Nanobody variants against a DUF1330 domain-containing protein

The nanobody covers a mostly helical surface, with adjoining loops, on a DUF1330 domain-containing protein from Pseudomonadota. All structures and binding outcomes here are computed, and none has been checked by experiment.

Target sequence: MPAAYMIVQIKITREEGWPEYRQKVAELFARHGGRHLVRGGPVEVLEGSYDGRRLVIFEFPSMDVIRSVWDSPDYAEVKKLREGAGELDVWAVPGV

Starting nanobody: EVQLVESGGGVVQPGGSLRLSCAASGFTDNNYASYWYRQAAGIERELIAAIFPSGSTYYVDSVKGRFTISRDNSENTMYLQMNSLRAEDTGLYYCARIQPLPGLGPGSYKMIWGQGTLVTVSS

Numbering runs sequentially along each chain, without an antibody scheme. Each mutant is built on and compared with the incumbent, the best design so far.

Mutant 1. Y58F/I98V alters binder Tyr58 in CDR2, which lies against target Ser68 and Asp71, and Ile98 in CDR3, which meets target His32 and Gly33. For this binder, the pair is predicted to hinder binding and is dropped. No reliable pose emerges, and the effects of losing a hydroxyl and a methyl group cannot be separated.

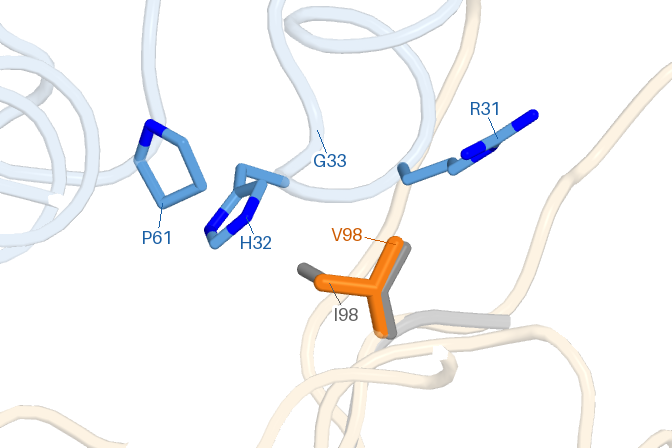
I98V laid onto the earlier design's pose, with the old side chain gray, the new one orange, and target Arg31, His32, Gly33 and Pro61 blue. These views use one predicted model apiece and draw its polar contacts as dashes; the text goes by what most predictions agree on, which may be fewer bonds.

Mutant 2. S54G removes a CDR2 side chain that hydrogen-bonds to target Asp74. The mutation compromises predicted affinity, so Ser54 stays. The modelled complex is uncertain, but the missing hydroxyl or a more flexible loop could be responsible.

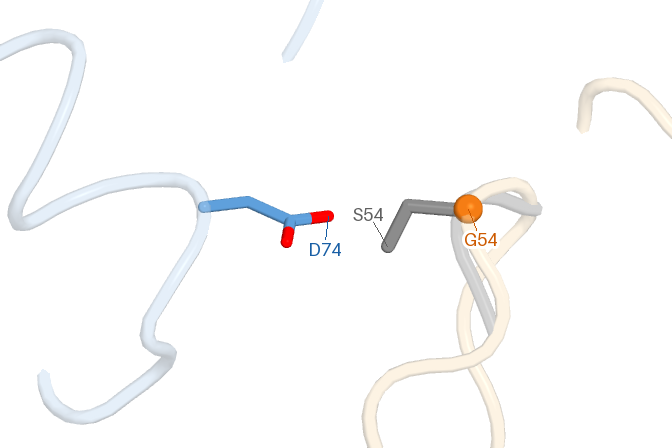
S54G beside target Asp74.

Mutant 3. Y32G strips away a CDR1 ring that rests on target Ala30 and Arg31. Basically, Y32G pushes computed binding downward and is set aside. The binder cannot be placed with confidence; presumably glycine gives up useful packing against this helix.

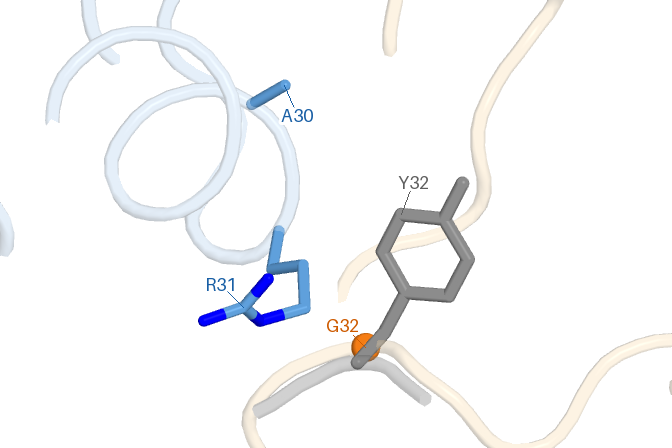
Y32G with target Ala30 and Arg31.

Mutant 4. Y35Q replaces a CDR1 tyrosine that hydrogen-bonds to target His32 and leans on target Val65. In a word, the prediction is worse, and the starting design remains the incumbent. There is no dependable pose, though a flexible glutamine probably cannot supply both the ring's packing and its precisely held hydroxyl.

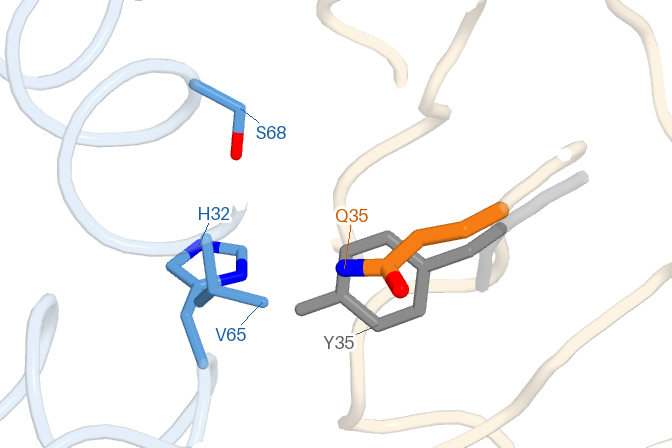
Y35Q near target His32, Val65 and Ser68.

Mutant 5. F52L/Y109T changes Phe52 in CDR2, which touches target His32, Ser72 and Asp74, and Tyr109 in CDR3, which covers target Gly33 and Pro61. For this binder, the pair helps predicted binding and is carried forward. Leu52 keeps target His32 and Asp74, while Thr109 keeps target Gly33. Binder Leu47 gains target Ser68, but binder Pro53 leaves target Arg31 and Ser54 loses its hydrogen bond. Smaller side chains may let the binder settle better, although neither mutation can be credited alone.

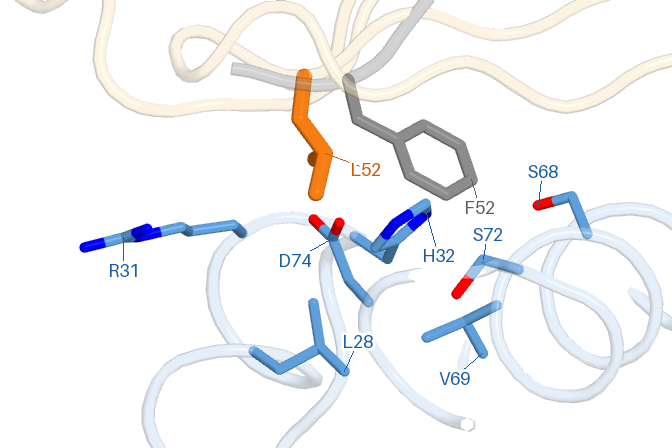
F52L among target His32, Ser72 and Asp74.

Mutant 6. S108W enlarges a CDR3 serine that only grazes Arg35, on a target strand. The mutation boosts modelled affinity and joins the incumbent. Trp108 lies against that arginine, and its broad, electron-rich indole likely suits the long, positively charged side chain.

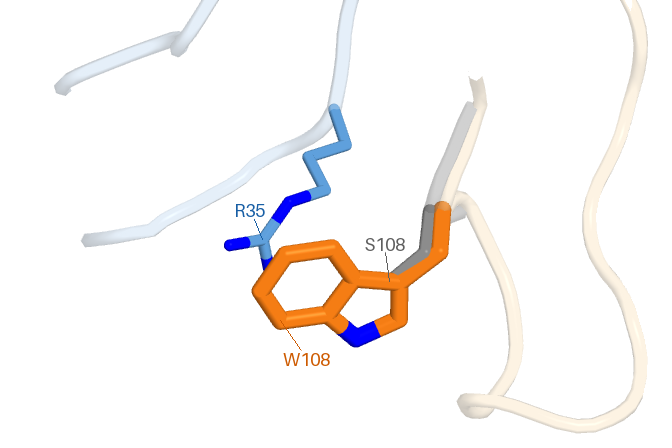
S108W beside target Arg35.

Mutant 7. W108N swaps the indole resting on target Arg35 for a small amide. Basically, W108N pushes expected binding downward, so Trp108 stays. Asn108 finds no lasting partner. Binder Pro53 and Ser56 pick up packing while Leu47 and Thr109 lose some. Like serine, asparagine seems too small to cover the arginine.

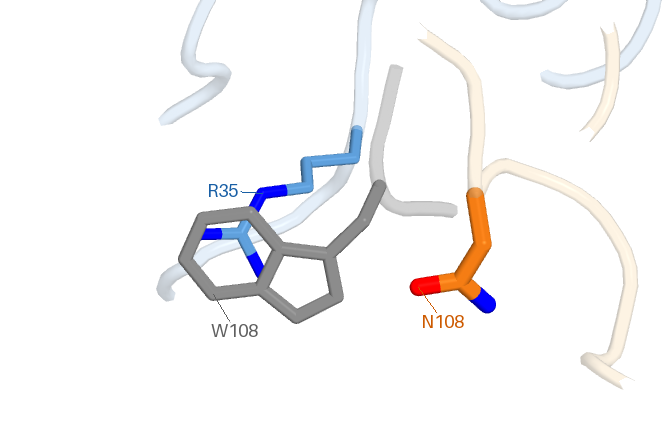
W108N beside target Arg35.

Mutant 8. L52S puts a small polar residue in place of the CDR2 leucine, which now touches only target His32. The computed verdict, in a word, is better, and Ser52 is adopted. It hydrogen-bonds to target Asp74. Binder Ser56 shifts its own bond to that aspartate's backbone and packs against the residue, while binder Pro53 regains target Arg31. This polar patch appears to prefer a hydrogen-bonding partner to a hydrocarbon.

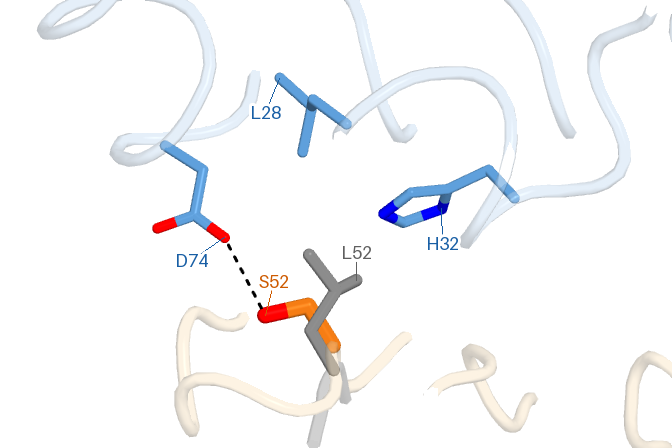
L52S with target Leu28, His32 and Asp74.

Mutant 9. Y35W enlarges the CDR1 ring that bonds to target His32 and contacts target Val65. For this binder, Y35W is predicted to hinder binding severely and is discarded. Trp35 touches both residues but hydrogen-bonds to target Ser68 instead, and binder Leu47 loses that serine. The new bond apparently cannot replace the one to histidine.

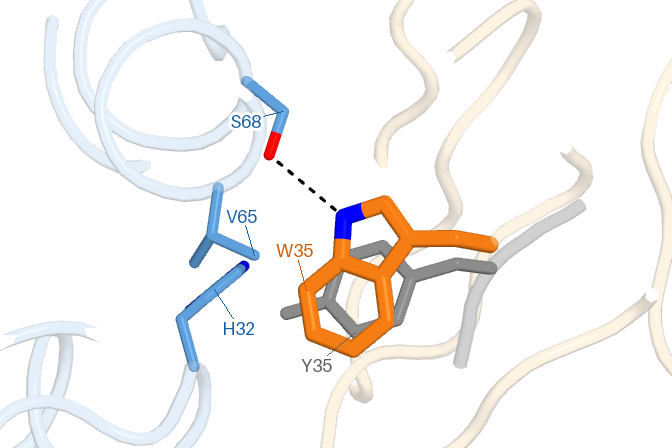
Y35W near target His32, Val65 and Ser68.

Mutant 10. I98V, this time alone, shortens the CDR3 side chain lying on target His32 and Gly33. The mutation compromises computed affinity, and Ile98 is retained. Valine reaches the same residues, though binder Leu47 slips off target Ser68. The contacts explain little here; a looser fit is plausible.

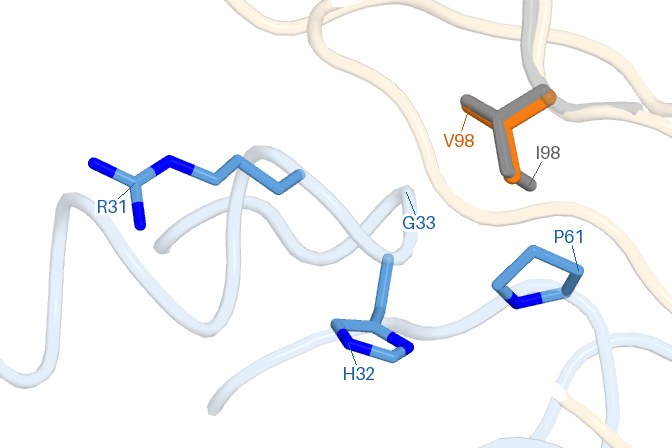
I98V with target Arg31, His32, Gly33 and Pro61.

Mutant 11. Y58R replaces the CDR2 ring that now spans target Arg67, Ser68 and Asp71. Basically, Y58R pushes predicted binding sharply downward, so Tyr58 stays. Arg58 forms a salt bridge with target Asp71 but abandons the rest of that stretch, and binder Leu47 and Ser56 lose packing too. An ion pair is probably poor compensation for a ring laid along the helix.

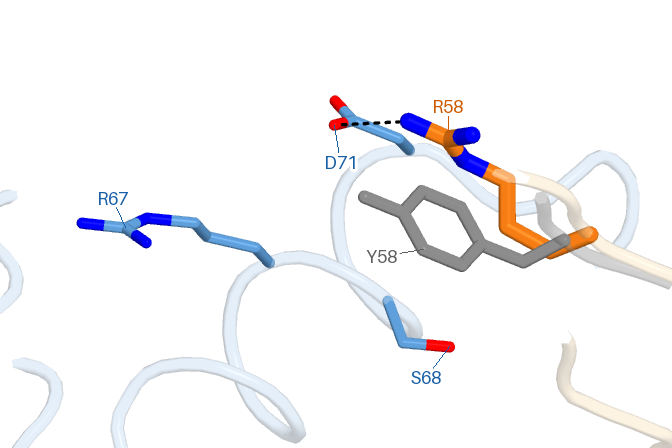
Y58R against target Arg67, Ser68 and Asp71.

Mutant 12. I98M trades the branched side chain on target His32 and Gly33 for a longer, unbranched one. In short, the prediction is far worse, and the incumbent stands. Met98 keeps those partners and adds target Pro61, but binder Tyr35 loses its bond to target His32, and binder Leu47 leaves target Ser68. The extra reach may disturb more valuable interactions nearby.

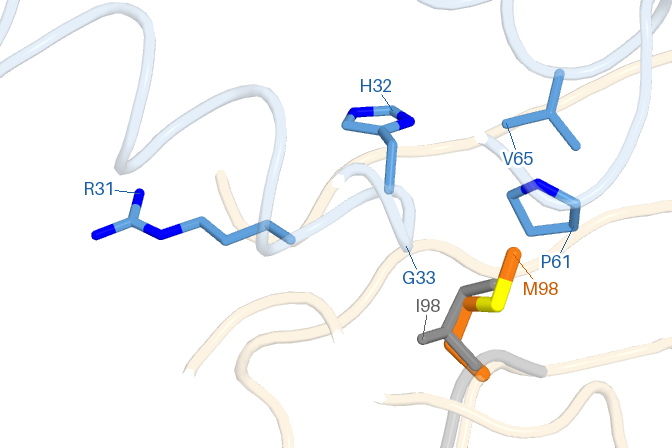
I98M among target His32, Gly33, Pro61 and Val65.

Mutant 13. Y35F deletes just the hydroxyl through which binder Tyr35 bonds to target His32. For this binder, Y35F greatly hinders modelled binding and is not kept. The ring still meets target Val65, but the bond is gone, as is binder Leu47's contact with target Ser68. This suggests that the hydroxyl supplies much of the tyrosine's value.

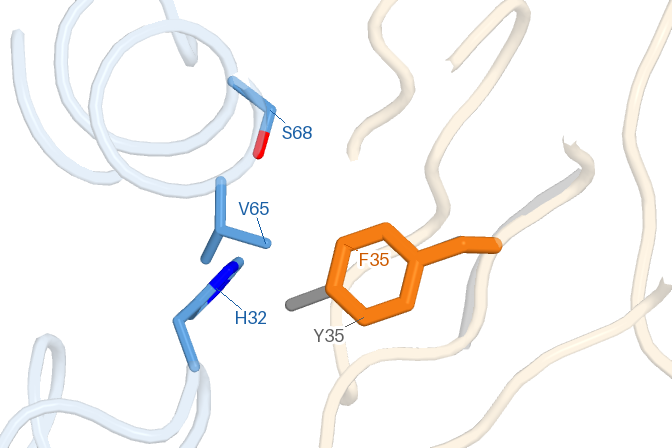
Y35F near target His32, Val65 and Ser68.

Mutant 14. I98Y introduces an aromatic ring where isoleucine sits against target His32 and Gly33. The mutation badly compromises expected affinity and is dropped. No trustworthy pose results. Taken with valine and methionine, the outcome suggests a space matched to isoleucine's size and branching.

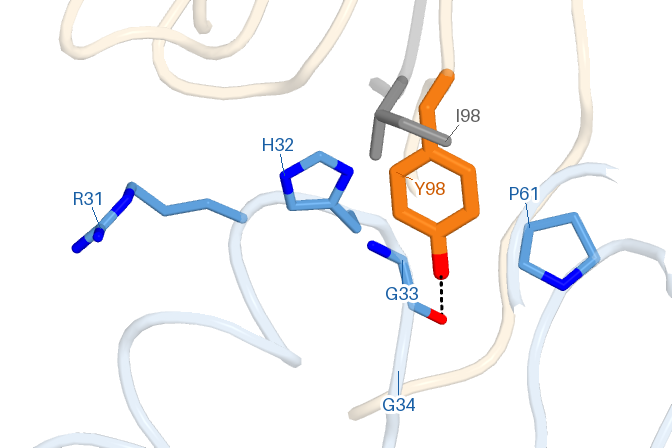
I98Y with target His32, Gly33, Gly34 and Pro61.

Mutant 15. Y35H/I98V changes binder Tyr35, which engages target His32 and Val65, together with Ile98, which touches target His32 and Gly33. Summed up briefly, the computed result is much worse, and neither mutation is kept. The binding geometry is unresolved. Valine is already unfavorable alone, and histidine may be too short to reproduce tyrosine's hydrogen bond, but its share is unknown.

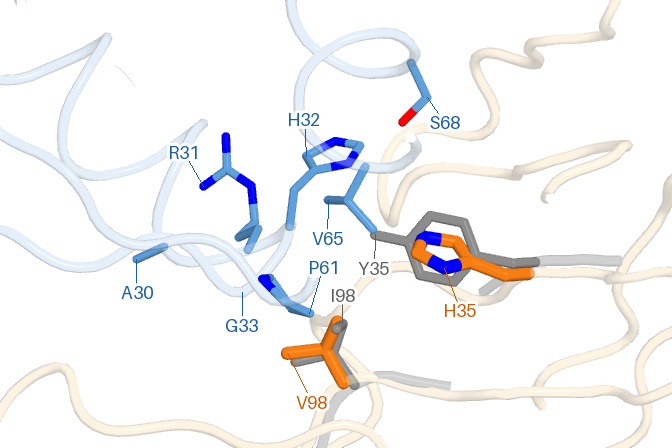
Y35H/I98V around target His32, Gly33 and Val65.

Mutant 16. S56H enlarges a CDR2 serine that nestles against target Asp74 and bonds to its backbone. In a word, predicted binding is worse, and by a wide margin, so Ser56 stays. His56 still touches and hydrogen-bonds to the aspartate, but the backbone bond disappears. Binder Tyr58 loses target Arg67 and binder Leu47 loses target Ser68, while binder Ile98 gains target Pro61. The bulkier ring may nudge the binder away from the helix.

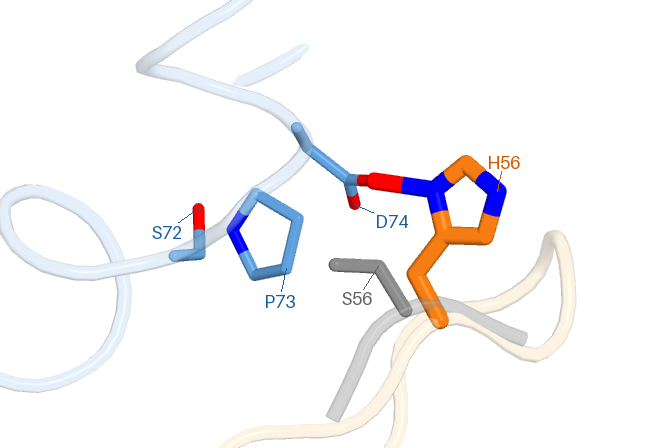
S56H beside target Ser72, Pro73 and Asp74.

Mutant 17. S52D places a negative charge where the CDR2 serine hydrogen-bonds to target Asp74. For this binder, S52D is predicted to help binding, and the mutant becomes the incumbent. Asp52 forms a salt bridge with target Arg31 and a hydrogen bond to target His32. These gains seem to outweigh repulsion from target Asp74, which remains close.

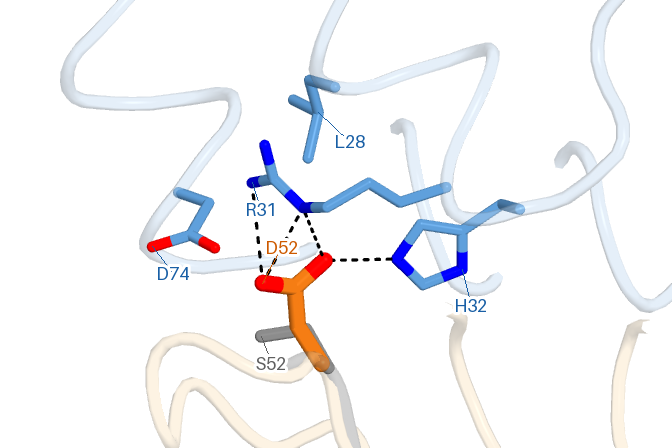
S52D among target Leu28, Arg31, His32 and Asp74.

Mutant 17 is the best design overall. It differs from the start by F52D/S108W/Y109T, ranks far above it in predicted binding, and has a confidently modelled interface.

Final nanobody: EVQLVESGGGVVQPGGSLRLSCAASGFTDNNYASYWYRQAAGIERELIAAIDPSGSTYYVDSVKGRFTISRDNSENTMYLQMNSLRAEDTGLYYCARIQPLPGLGPGWTKMIWGQGTLVTVSS

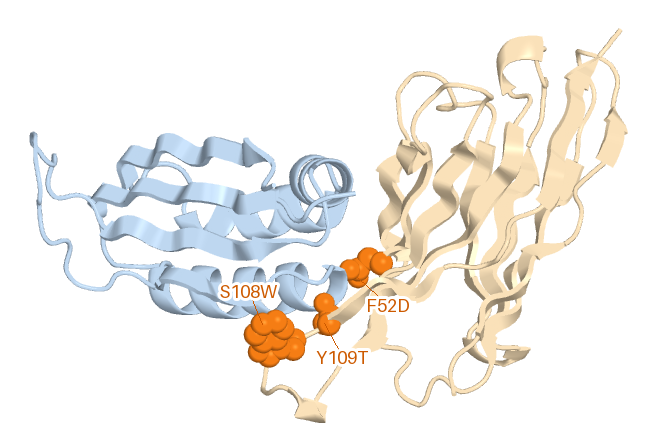
The whole final complex, with the target pale blue, the binder pale orange, and side chains that differ from the start as orange spheres.

The predictions favor a binder that surrounds target Arg31 and His32. Binder Tyr35 offers the histidine a hydroxyl, Ile98 supplies closely fitted branched packing, and Asp52 engages both residues through a short acidic side chain. Binder Tyr32 rests against the arginine, while Ala33 pairs with its backbone.

Around that center, the models favor broad aromatic side chains, with binder Trp108 on target Arg35 and binder Tyr58 along target Arg67, Ser68 and Asp71. Small hydroxyl-bearing residues at binder positions 54 and 56 suit target Asp74. Framework Leu47 contacts target Asp64, Val65 and Ser68, and many lower-ranked mutants lose its contact with the serine. Binder Thr109 is compatible with this interface but is never tested alone.

On the binder, the predictions argue against replacing Tyr35 or Ile98 even with close relatives, putting glycine at 32 or 54, shrinking 108, or using a hydrophobic residue at 52, histidine at 56 or arginine at 58. A new hydrogen bond or salt bridge appears to pay off only when the surrounding fit survives.